User: How does a small helical binder grip a surface where greasy side chains lie among charged ones? The target is the co-chaperone protein HscB homolog from Candidatus Berkiella cookevillensis, and the binder has 63 residues.

Target: MKMSNNSIFDKDYFEIFGLNRQFKQDPVEIRKQYLRLQSNFHPDNFANHSSYEKQYFLQLSTLINDAYQILMSPLKRAQYLFAHLMQTKVVDSPDENISNSSHTAFLIEQMSLREEIESLKSKPNSQILAELKNKISEMQLQYEQALTHSFEQLMSEKSQEKQQKNIIQQEIERLIFELQFYLKLDEELKNI

Starting binder: MKKKKIKRVIKLVDLLWWLFGDEFEEKREDYIRSGSPEAKRKLERFKRRFFKLARAFIKAFLQ

Computed backbone of the complex, before any changes:
Amino acid sequence: MKMSNNSIFDKDYFEIFGLNRQFKQDPVEIRKQYLRLQSNFHPDNFANHSSYEKQYFLQLSTLINDAYQILMSPLKRAQYLFAHLMQTKVVDSPDENISNSSHTAFLIEQMSLREEIESLKSKPNSQILAELKNKISEMQLQYEQALTHSFEQLMSEKSQEKQQKNIIQQEIERLIFELQFYLKLDEELKNI
Amino acid sequence: MKKKKIKRVIKLVDLLWWLFGDEFEEKREDYIRSGSPEAKRKLERFKRRFFKLARAFIKAFLQ
């Protein structure tokens, strides 16, 4: 049986980076903490001549890089934070099923946006491309702001009732699901 | 006849594959490369979630 301790491998990514466990983060601060942690494993730190010490530093380097990739991406950060909160607080919600009649308008909009991108691939237009990029960026910002709000609600003491937590959980799941579409659209726009 | 609804369902399926297709291929390649039971479980879990979402969306679009 493994005893819990203060090993870096027992910490979540926010703890490893010395960040508050919350969705809203400053990318500049995340990068600063990454560089601080990375400096601890500089080649000049050769106190580890044993194979066990070398393997330990390799594992740490991998962990820090993985954490950095997760924390820097708003989508991956939301998924990570949500998974951690669900393991301790939000359980067995009967509606991990997405009720999809409420998504019909969203999906029709996504179909329209994707068709617009395909049109730009065959008939390039720099003004239309710039306008579409701006629209997609504005939507991403709105989803990030909504995720910030919803995570603050989930983590507050006011969300103690199971029914209230379930509603907030479903909203976070919806926001994560829908944000993925805009991120994919953004990727497609970069390849035009 | 409901040809327009069928066309909408086809577009919906294409949209879902456009979004999730890369993740599917990544998980499938992970299983092919490793052969591990864990990679297989992750692939099967993804498939179940994907088909559950697709069925729910198709039902909503056919109504």
């Amino acid at each position: 049986m493994k005893m819990s301790n203060n090993s870096i491998f027992d910490k979540d990514y926010f703890e490893i980076f010395g960040l508050n466990r919350q969705f809203k983060q400053d990318p500049v601060e995340i990068r600063k903490q990454y560089l601080r942690l990375q400096s601890n494993f500089h080649p000049d730190n050769f106190a580890n001549h044993s194979s066990y010490e070398k393997q330990y530093f390799l594992q740490l380097s991998t962990l820090i890089n993985d954490a950095y990739q997760i924390l820097m991406s708003p989508l991956k950060r939301a998924q990570y934070l949500f998974a951690h909160l669900m393991q301790t607080k939000v359980v067995d919600s009967p509606d991990e099923n997405i009720s999809n009649s409420s998504h019909t308008a969203f999906l029709i909009e996504q179909m329209s946006l994707r068709e617009e991108i395909e049109s730009l691939k065959s008939k390039p237009n720099s003004q239309i491309l710039a306008e579409l990029k701006n629209k997609i960026s504005e939507m991403q910002l709105q989803y990030e702001q909504a995720l910030t709000h919803s995570f603050e609600q989930l983590m507050s003491e006011k969300s103690q009732e199971k029914q209230q937590k379930n509603i907030i959980q479903q909203e976070i799941e919806r926001l994560i699901f829908e944000l993925q579409f805009y991120l994919k659209l953004d990727e497609e726009l970069k390849n035009i | 006849m409901k040809k327009k609804k069928i066309k909408r369902v086809i577009k919906l399926v294409d949209l879902l594959w456009w979004l999730f297709g890369d993740e599917f291929e990544e998980k499938r390649e992970d299983y092919i490369r490793s052969g591990s039971p864990e990679a297989k479980r992750k692939l099967e879990r993804f498939k179940r979630r994907f088909f559950k979402l697709a069925r729910a969306f198709i039902k909503a679009f056919l109504q």

Model: It has to cover the nonpolar groups without stranding charges away from water. All structures and binding effects here are computed, not measured. Initially, the binder's first helix lays L15, W18 and L19 over a patch including target M111, F181 and L185, while binder K11, D14 and D22 form salt bridges with target E115, R114 and K184. The second helix brings F57 and F61 against target L107.

User: Will the target be bound less tightly after L15I?

Model: Yes, far less tightly, by prediction. Binder L15 nestles against target Q110, M111 and F181, whereas the variant has no reliable bound pose. Isoleucine is just as greasy but branches closer to the backbone, so shape probably matters here. The starting design remains the current lead.

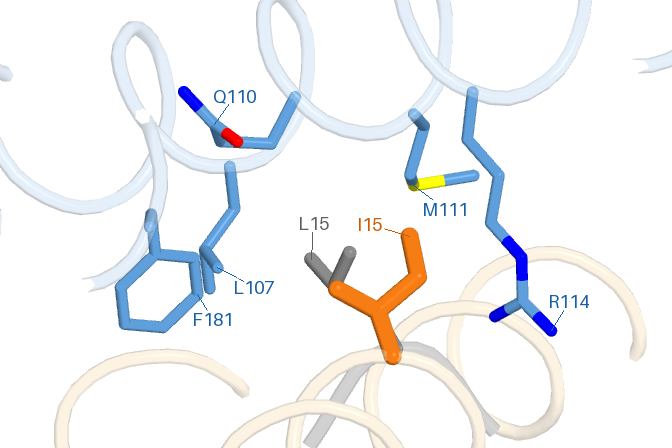
L15I near target Q110, M111 and F181, with the old side chain gray, the new one orange and target residues blue. The close-ups each come from a single predicted structure, whose polar contacts are dashed; the description keeps to bonds found in a majority of the models.

User: Real talk, is L19V bad news for binding?

Model: No, good news: predicted binding rises. Valine keeps leucine's contacts with target Q180, F181 and K184. Binder L16 and F20 now reach F181, and F20 also meets Q180, though binder L12 leaves target M111 and W18 loses its hydrogen bond to target E188. The shorter side chain may let the first helix settle closer. This becomes the current lead.

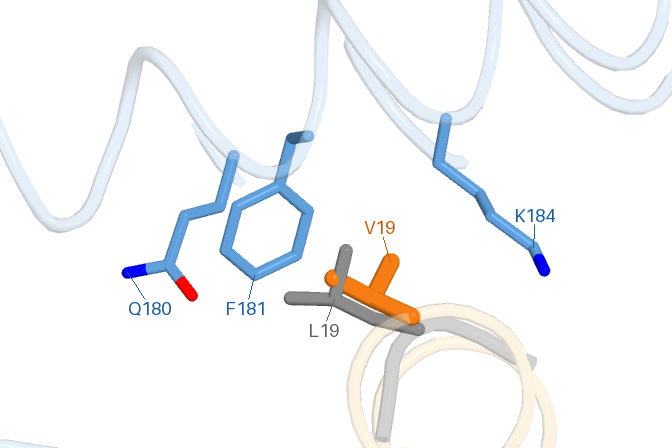
L19V beside target Q180, F181 and K184.

User: Do D14E, F46A and F57S together impair binding?

Model: No, they improve predicted binding. On the second helix, S57 trades the ring's contacts with target H103, L107 and F177 for a hydrogen bond to H103. E14 only grazes target R114, losing the salt bridge, and position 46 has no lasting target contact either way. Binder L12 regains target M111. The hydrogen bond may help, but no substitution is isolated. All three carry forward.

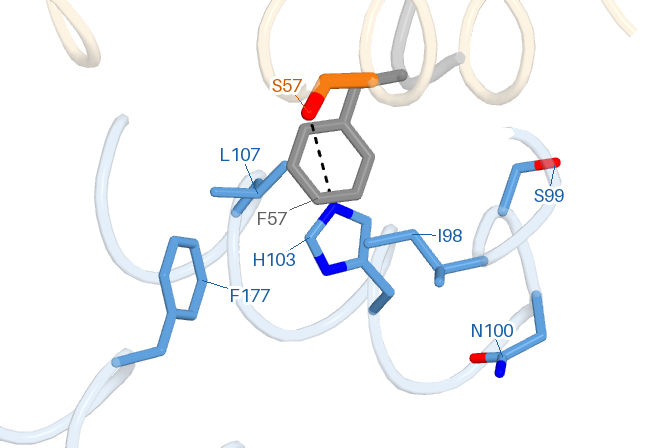
F57S near target H103, L107 and F177.

User: Will the target be held less tightly after E14S, F51D and S57N?

Model: No, about equally tightly in the model. S14 hydrogen-bonds to target R114, which glutamate only brushed, and N57 preserves the hydrogen bond to target H103. Position 51 stays off the interface. Either small polar residue seems workable at 57, but the current lead stays.

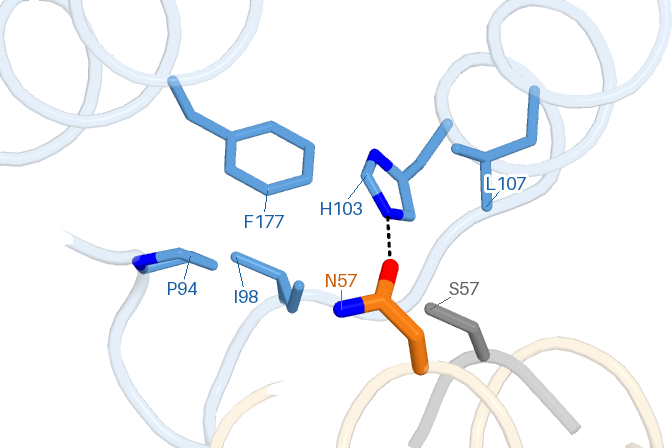
S57N near target H103 and L107.

User: Is F61I bad news for binding?

Model: No, the prediction is roughly neutral. Near the end of the second helix, F61 spans target T104, L107, I108 and M111, while isoleucine reaches only I108. That broad aromatic coverage apparently adds little. The current lead keeps F61.

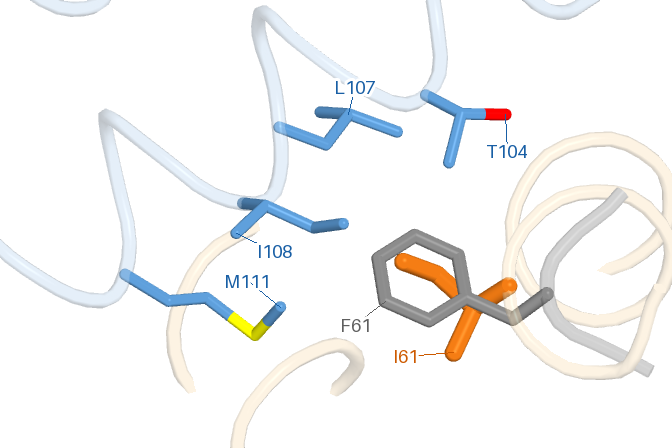
F61I beside target T104, L107, I108 and M111.

User: Does the combination of L12Y, L16M and R49G impair binding?

Model: Yes, predicted binding is severely impaired, with no dependable pose. In the current lead, L12 rests against target L107 and M111, L16 meets target F181, and R49 skims target D92. Tyrosine could crowd the nonpolar patch, methionine adds flexibility, and glycine could loosen the second helix. The causes can't be separated, and none of these is kept.

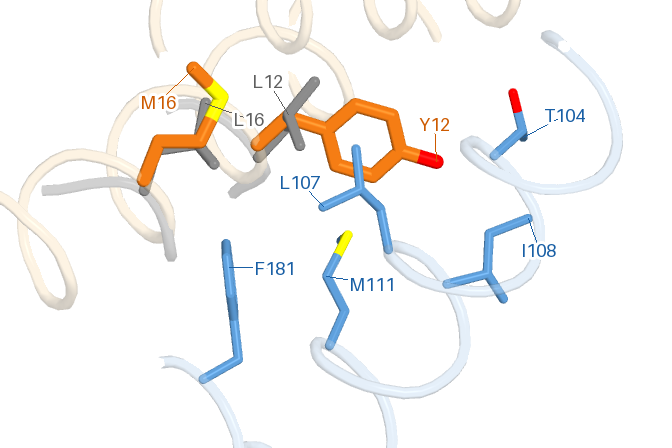
L12Y and L16M near target L107, M111 and F181.

User: Will binding be weaker after L12Q, A56H and S57N?

Model: Yes, much weaker by prediction, and the complex cannot be placed with confidence. N57 was tolerated in an earlier step, so suspicion falls on the others. Q12 would bring a polar amide to target L107 and M111, and H56 adds bulk where alanine just brushes target loop residues I98 and S99. The current lead stands.

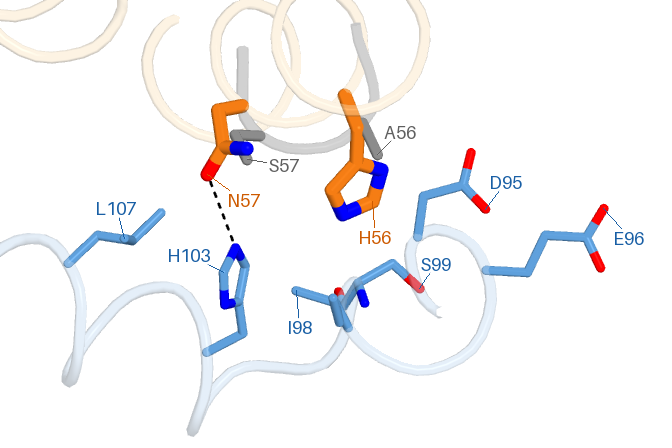
A56H and S57N near target I98, S99 and H103.

User: Are L12F, E14V and A60V bad news?

Model: Yes, predicted binding suffers badly. F12 still meets target L107 and M111, V14 hardly reaches target R114, and position 60 shifts from target S99 to T104. Binder S57 loses its hydrogen bond to H103 and F61 leaves T104, although binder D22 also moves away from the like-charged target E187. Added bulk may displace the second helix, but the contacts don't fully explain so large a drop. The set is discarded.

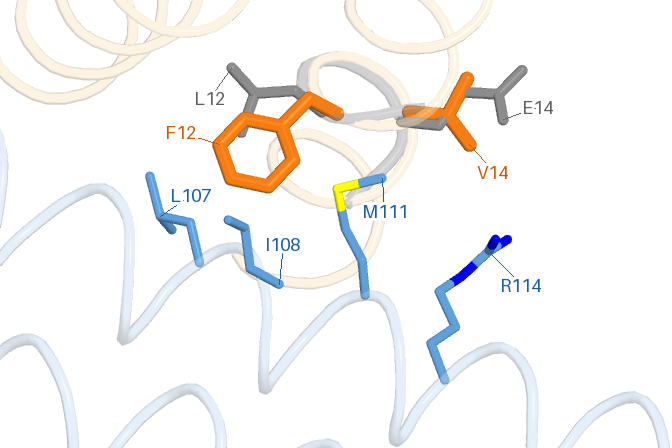
L12F and E14V near target L107, M111 and R114.

User: Do L12N, W18D and K52F impair binding?

Model: Yes, greatly in the prediction, which finds no trustworthy pose. Binder W18 lies across target R114, K184, L185 and E188. Aspartate would give up that broad cover and put negative charge near E188. N12 also removes a nonpolar side chain, while F52 replaces a lysine skirting the target loop from D92 to E96. Blame can't be assigned, and the current lead is unchanged.

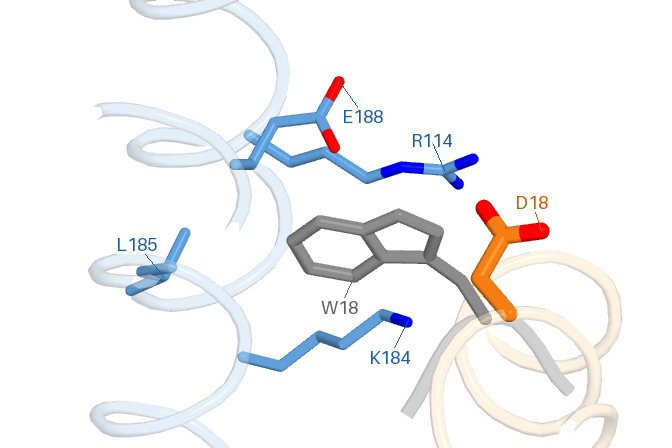
W18D laid onto the earlier design's pose, beside target R114, K184, L185 and E188.

User: Will the target be bound less tightly after R8F, E14S and A56V?

Model: No, more tightly, according to the model. On the first helix, R8 only grazes target I108 and M111, whereas phenylalanine sits against both, a natural match for nonpolar side chains. S14 hydrogen-bonds to target R114, and V56 has no lasting contact. Binder K52 gains a salt bridge with target E96, while L12 leaves M111 and F61 leaves L107 and I108. Since S14 also appeared in a neutral step, F8 is a plausible contributor, though untested alone. This is now the current lead.

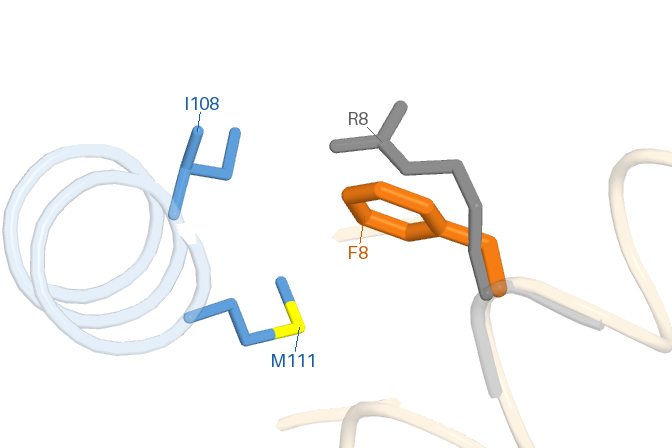
R8F beside target I108 and M111.

User: Is it bad news to make R45S, K52S and A60E?

Model: Yes, predicted binding suffers. S52 gives up the salt bridge with target E96, and position 45 stays clear of the target. E60 leans against and hydrogen-bonds to target T104, which alanine scarcely reached. Binder L12 recovers target M111, but S57 loses its bond to H103. These substitutions are dropped.

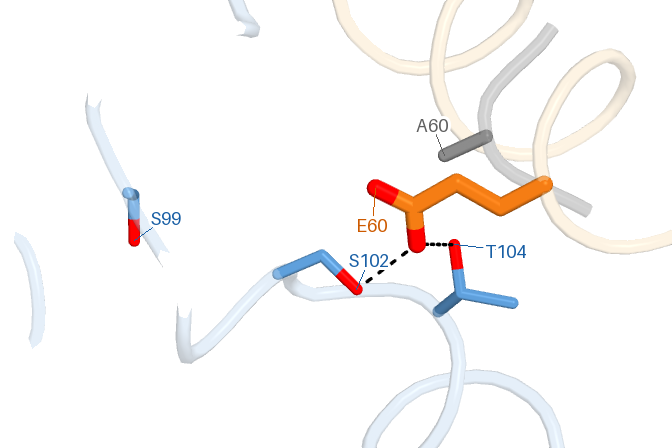
A60E near target S99, S102 and T104.

User: Does A60E alone impair binding?

Model: Yes, predicted binding is impaired even with K52 retained. Glutamate again hydrogen-bonds to target T104, and binder K11 and L12 gain contact with target M111, yet the bond from S57 to H103 disappears. Accommodating the longer, charged side chain may shift the helix at a cost greater than the new bond repays. The current lead keeps A60.

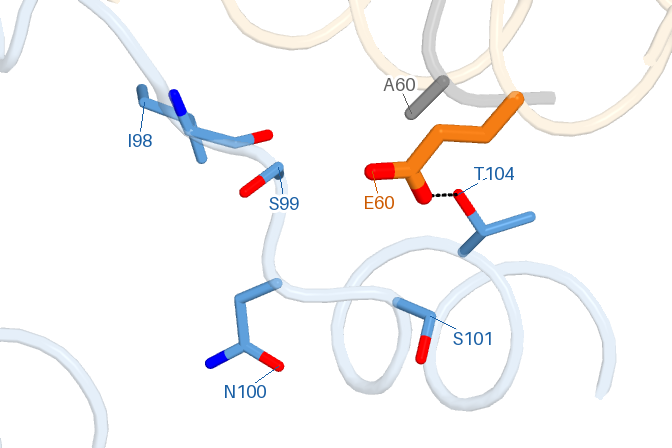
A60E near target N100, S101 and T104.

User: Will the grip be looser after L12K, K52E and A60S?

Model: Yes, far looser in the prediction. K12 contacts target M111 instead of L107, bringing charge to a greasy patch. E52 loses the salt bridge with target E96 and just brushes D95, so repulsion from this acidic loop is plausible. S60 makes no stable contact, and S57 loses H103. Nothing carries forward.

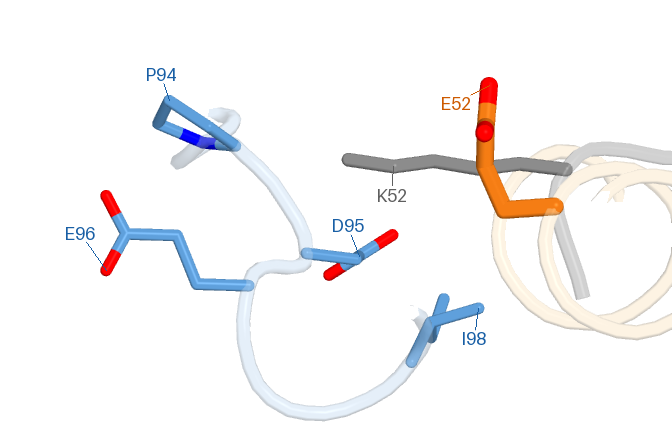
K52E near target D95 and E96.

User: Are V19D, F20E and K52T bad news for binding?

Model: Yes, predicted binding falls sharply, leaving no credible pose. Together, V19 and F20 cover target F177, Q180, F181 and K184. Carboxylates there would probably pay heavily for shedding water against aromatic rings. Threonine also cannot supply K52's charge pairing with target E96. The current lead holds.

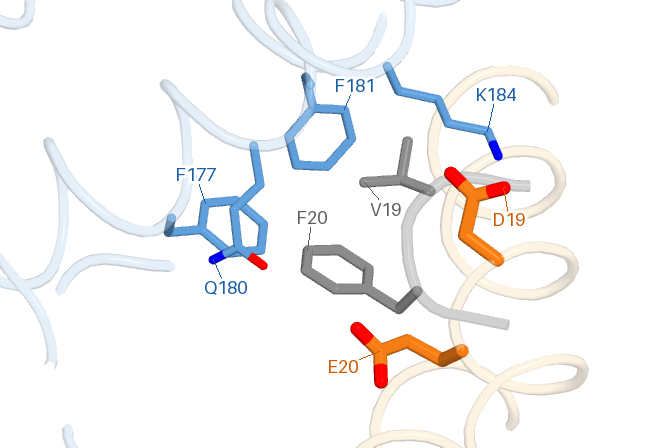
V19D and F20E laid onto the earlier design's pose, beside target F177, Q180, F181 and K184.

User: Do F8R, L53R and A60L impair binding?

Model: Yes, the model expects weaker binding. R8 loses the ring's contacts with target I108 and M111, which binder F61 picks up. R53 still lies against target F177, but now carries a charge. L60 meets target N100 and H103 and makes a backbone hydrogen bond with T104, while K52's salt bridge with E96 is lost. The result fits a useful role for F8 without isolating it, and the current lead is retained.

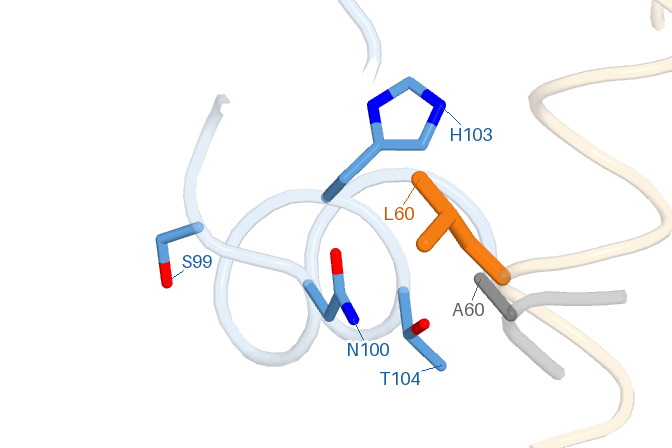
A60L near target N100, H103 and T104.

User: Which design comes out best overall?

Model: The one carrying R8F, D14S, L19V, F46A, A56V and F57S relative to the start. It is predicted to bind far better than the starting design, with a confidently modelled interface.

Final binder: MKKKKIKFVIKLVSLLWWVFGDEFEEKREDYIRSGSPEAKRKLERAKRRFFKLARVSIKAFLQ

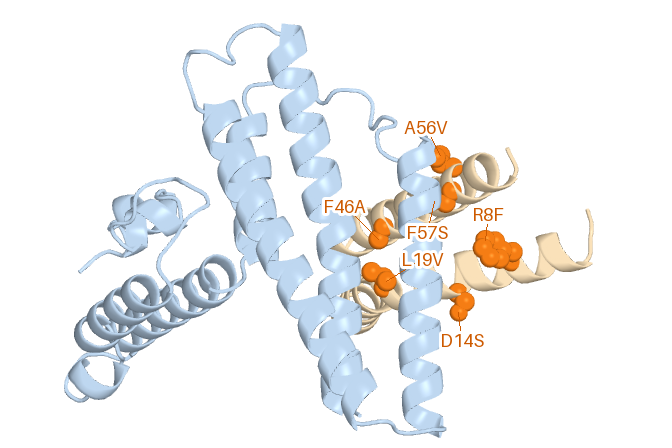
The final complex, with the target pale blue, the binder pale orange and side chains that differ from the start as orange spheres.

User: So what does this target want from a binder?

Model: The predictions favor a well-fitted nonpolar face on the first helix. The clearest preferences are leucine over isoleucine at binder 15 and valine over leucine at 19, both against target F181. Combined substitutions also suggest keeping binder F8 against target I108 and M111, L12 against L107, W18 across R114 to E188, and L16, F20 and L53 around F177 and F181.

At the rim, the favored design pairs binder K11, D22 and K52 with target E115, K184 and E96, and uses serines at 14 and 57 to hydrogen-bond to R114 and H103. Binder position 61 tolerates a smaller nonpolar residue.

The predictions argue against glutamate at 60 and, less directly, against replacing L12, putting acids at 18 through 20, or reversing the charge at 52. Every variant replacing A60 fares worse, even those gaining a hydrogen bond there, so alanine is the favored choice.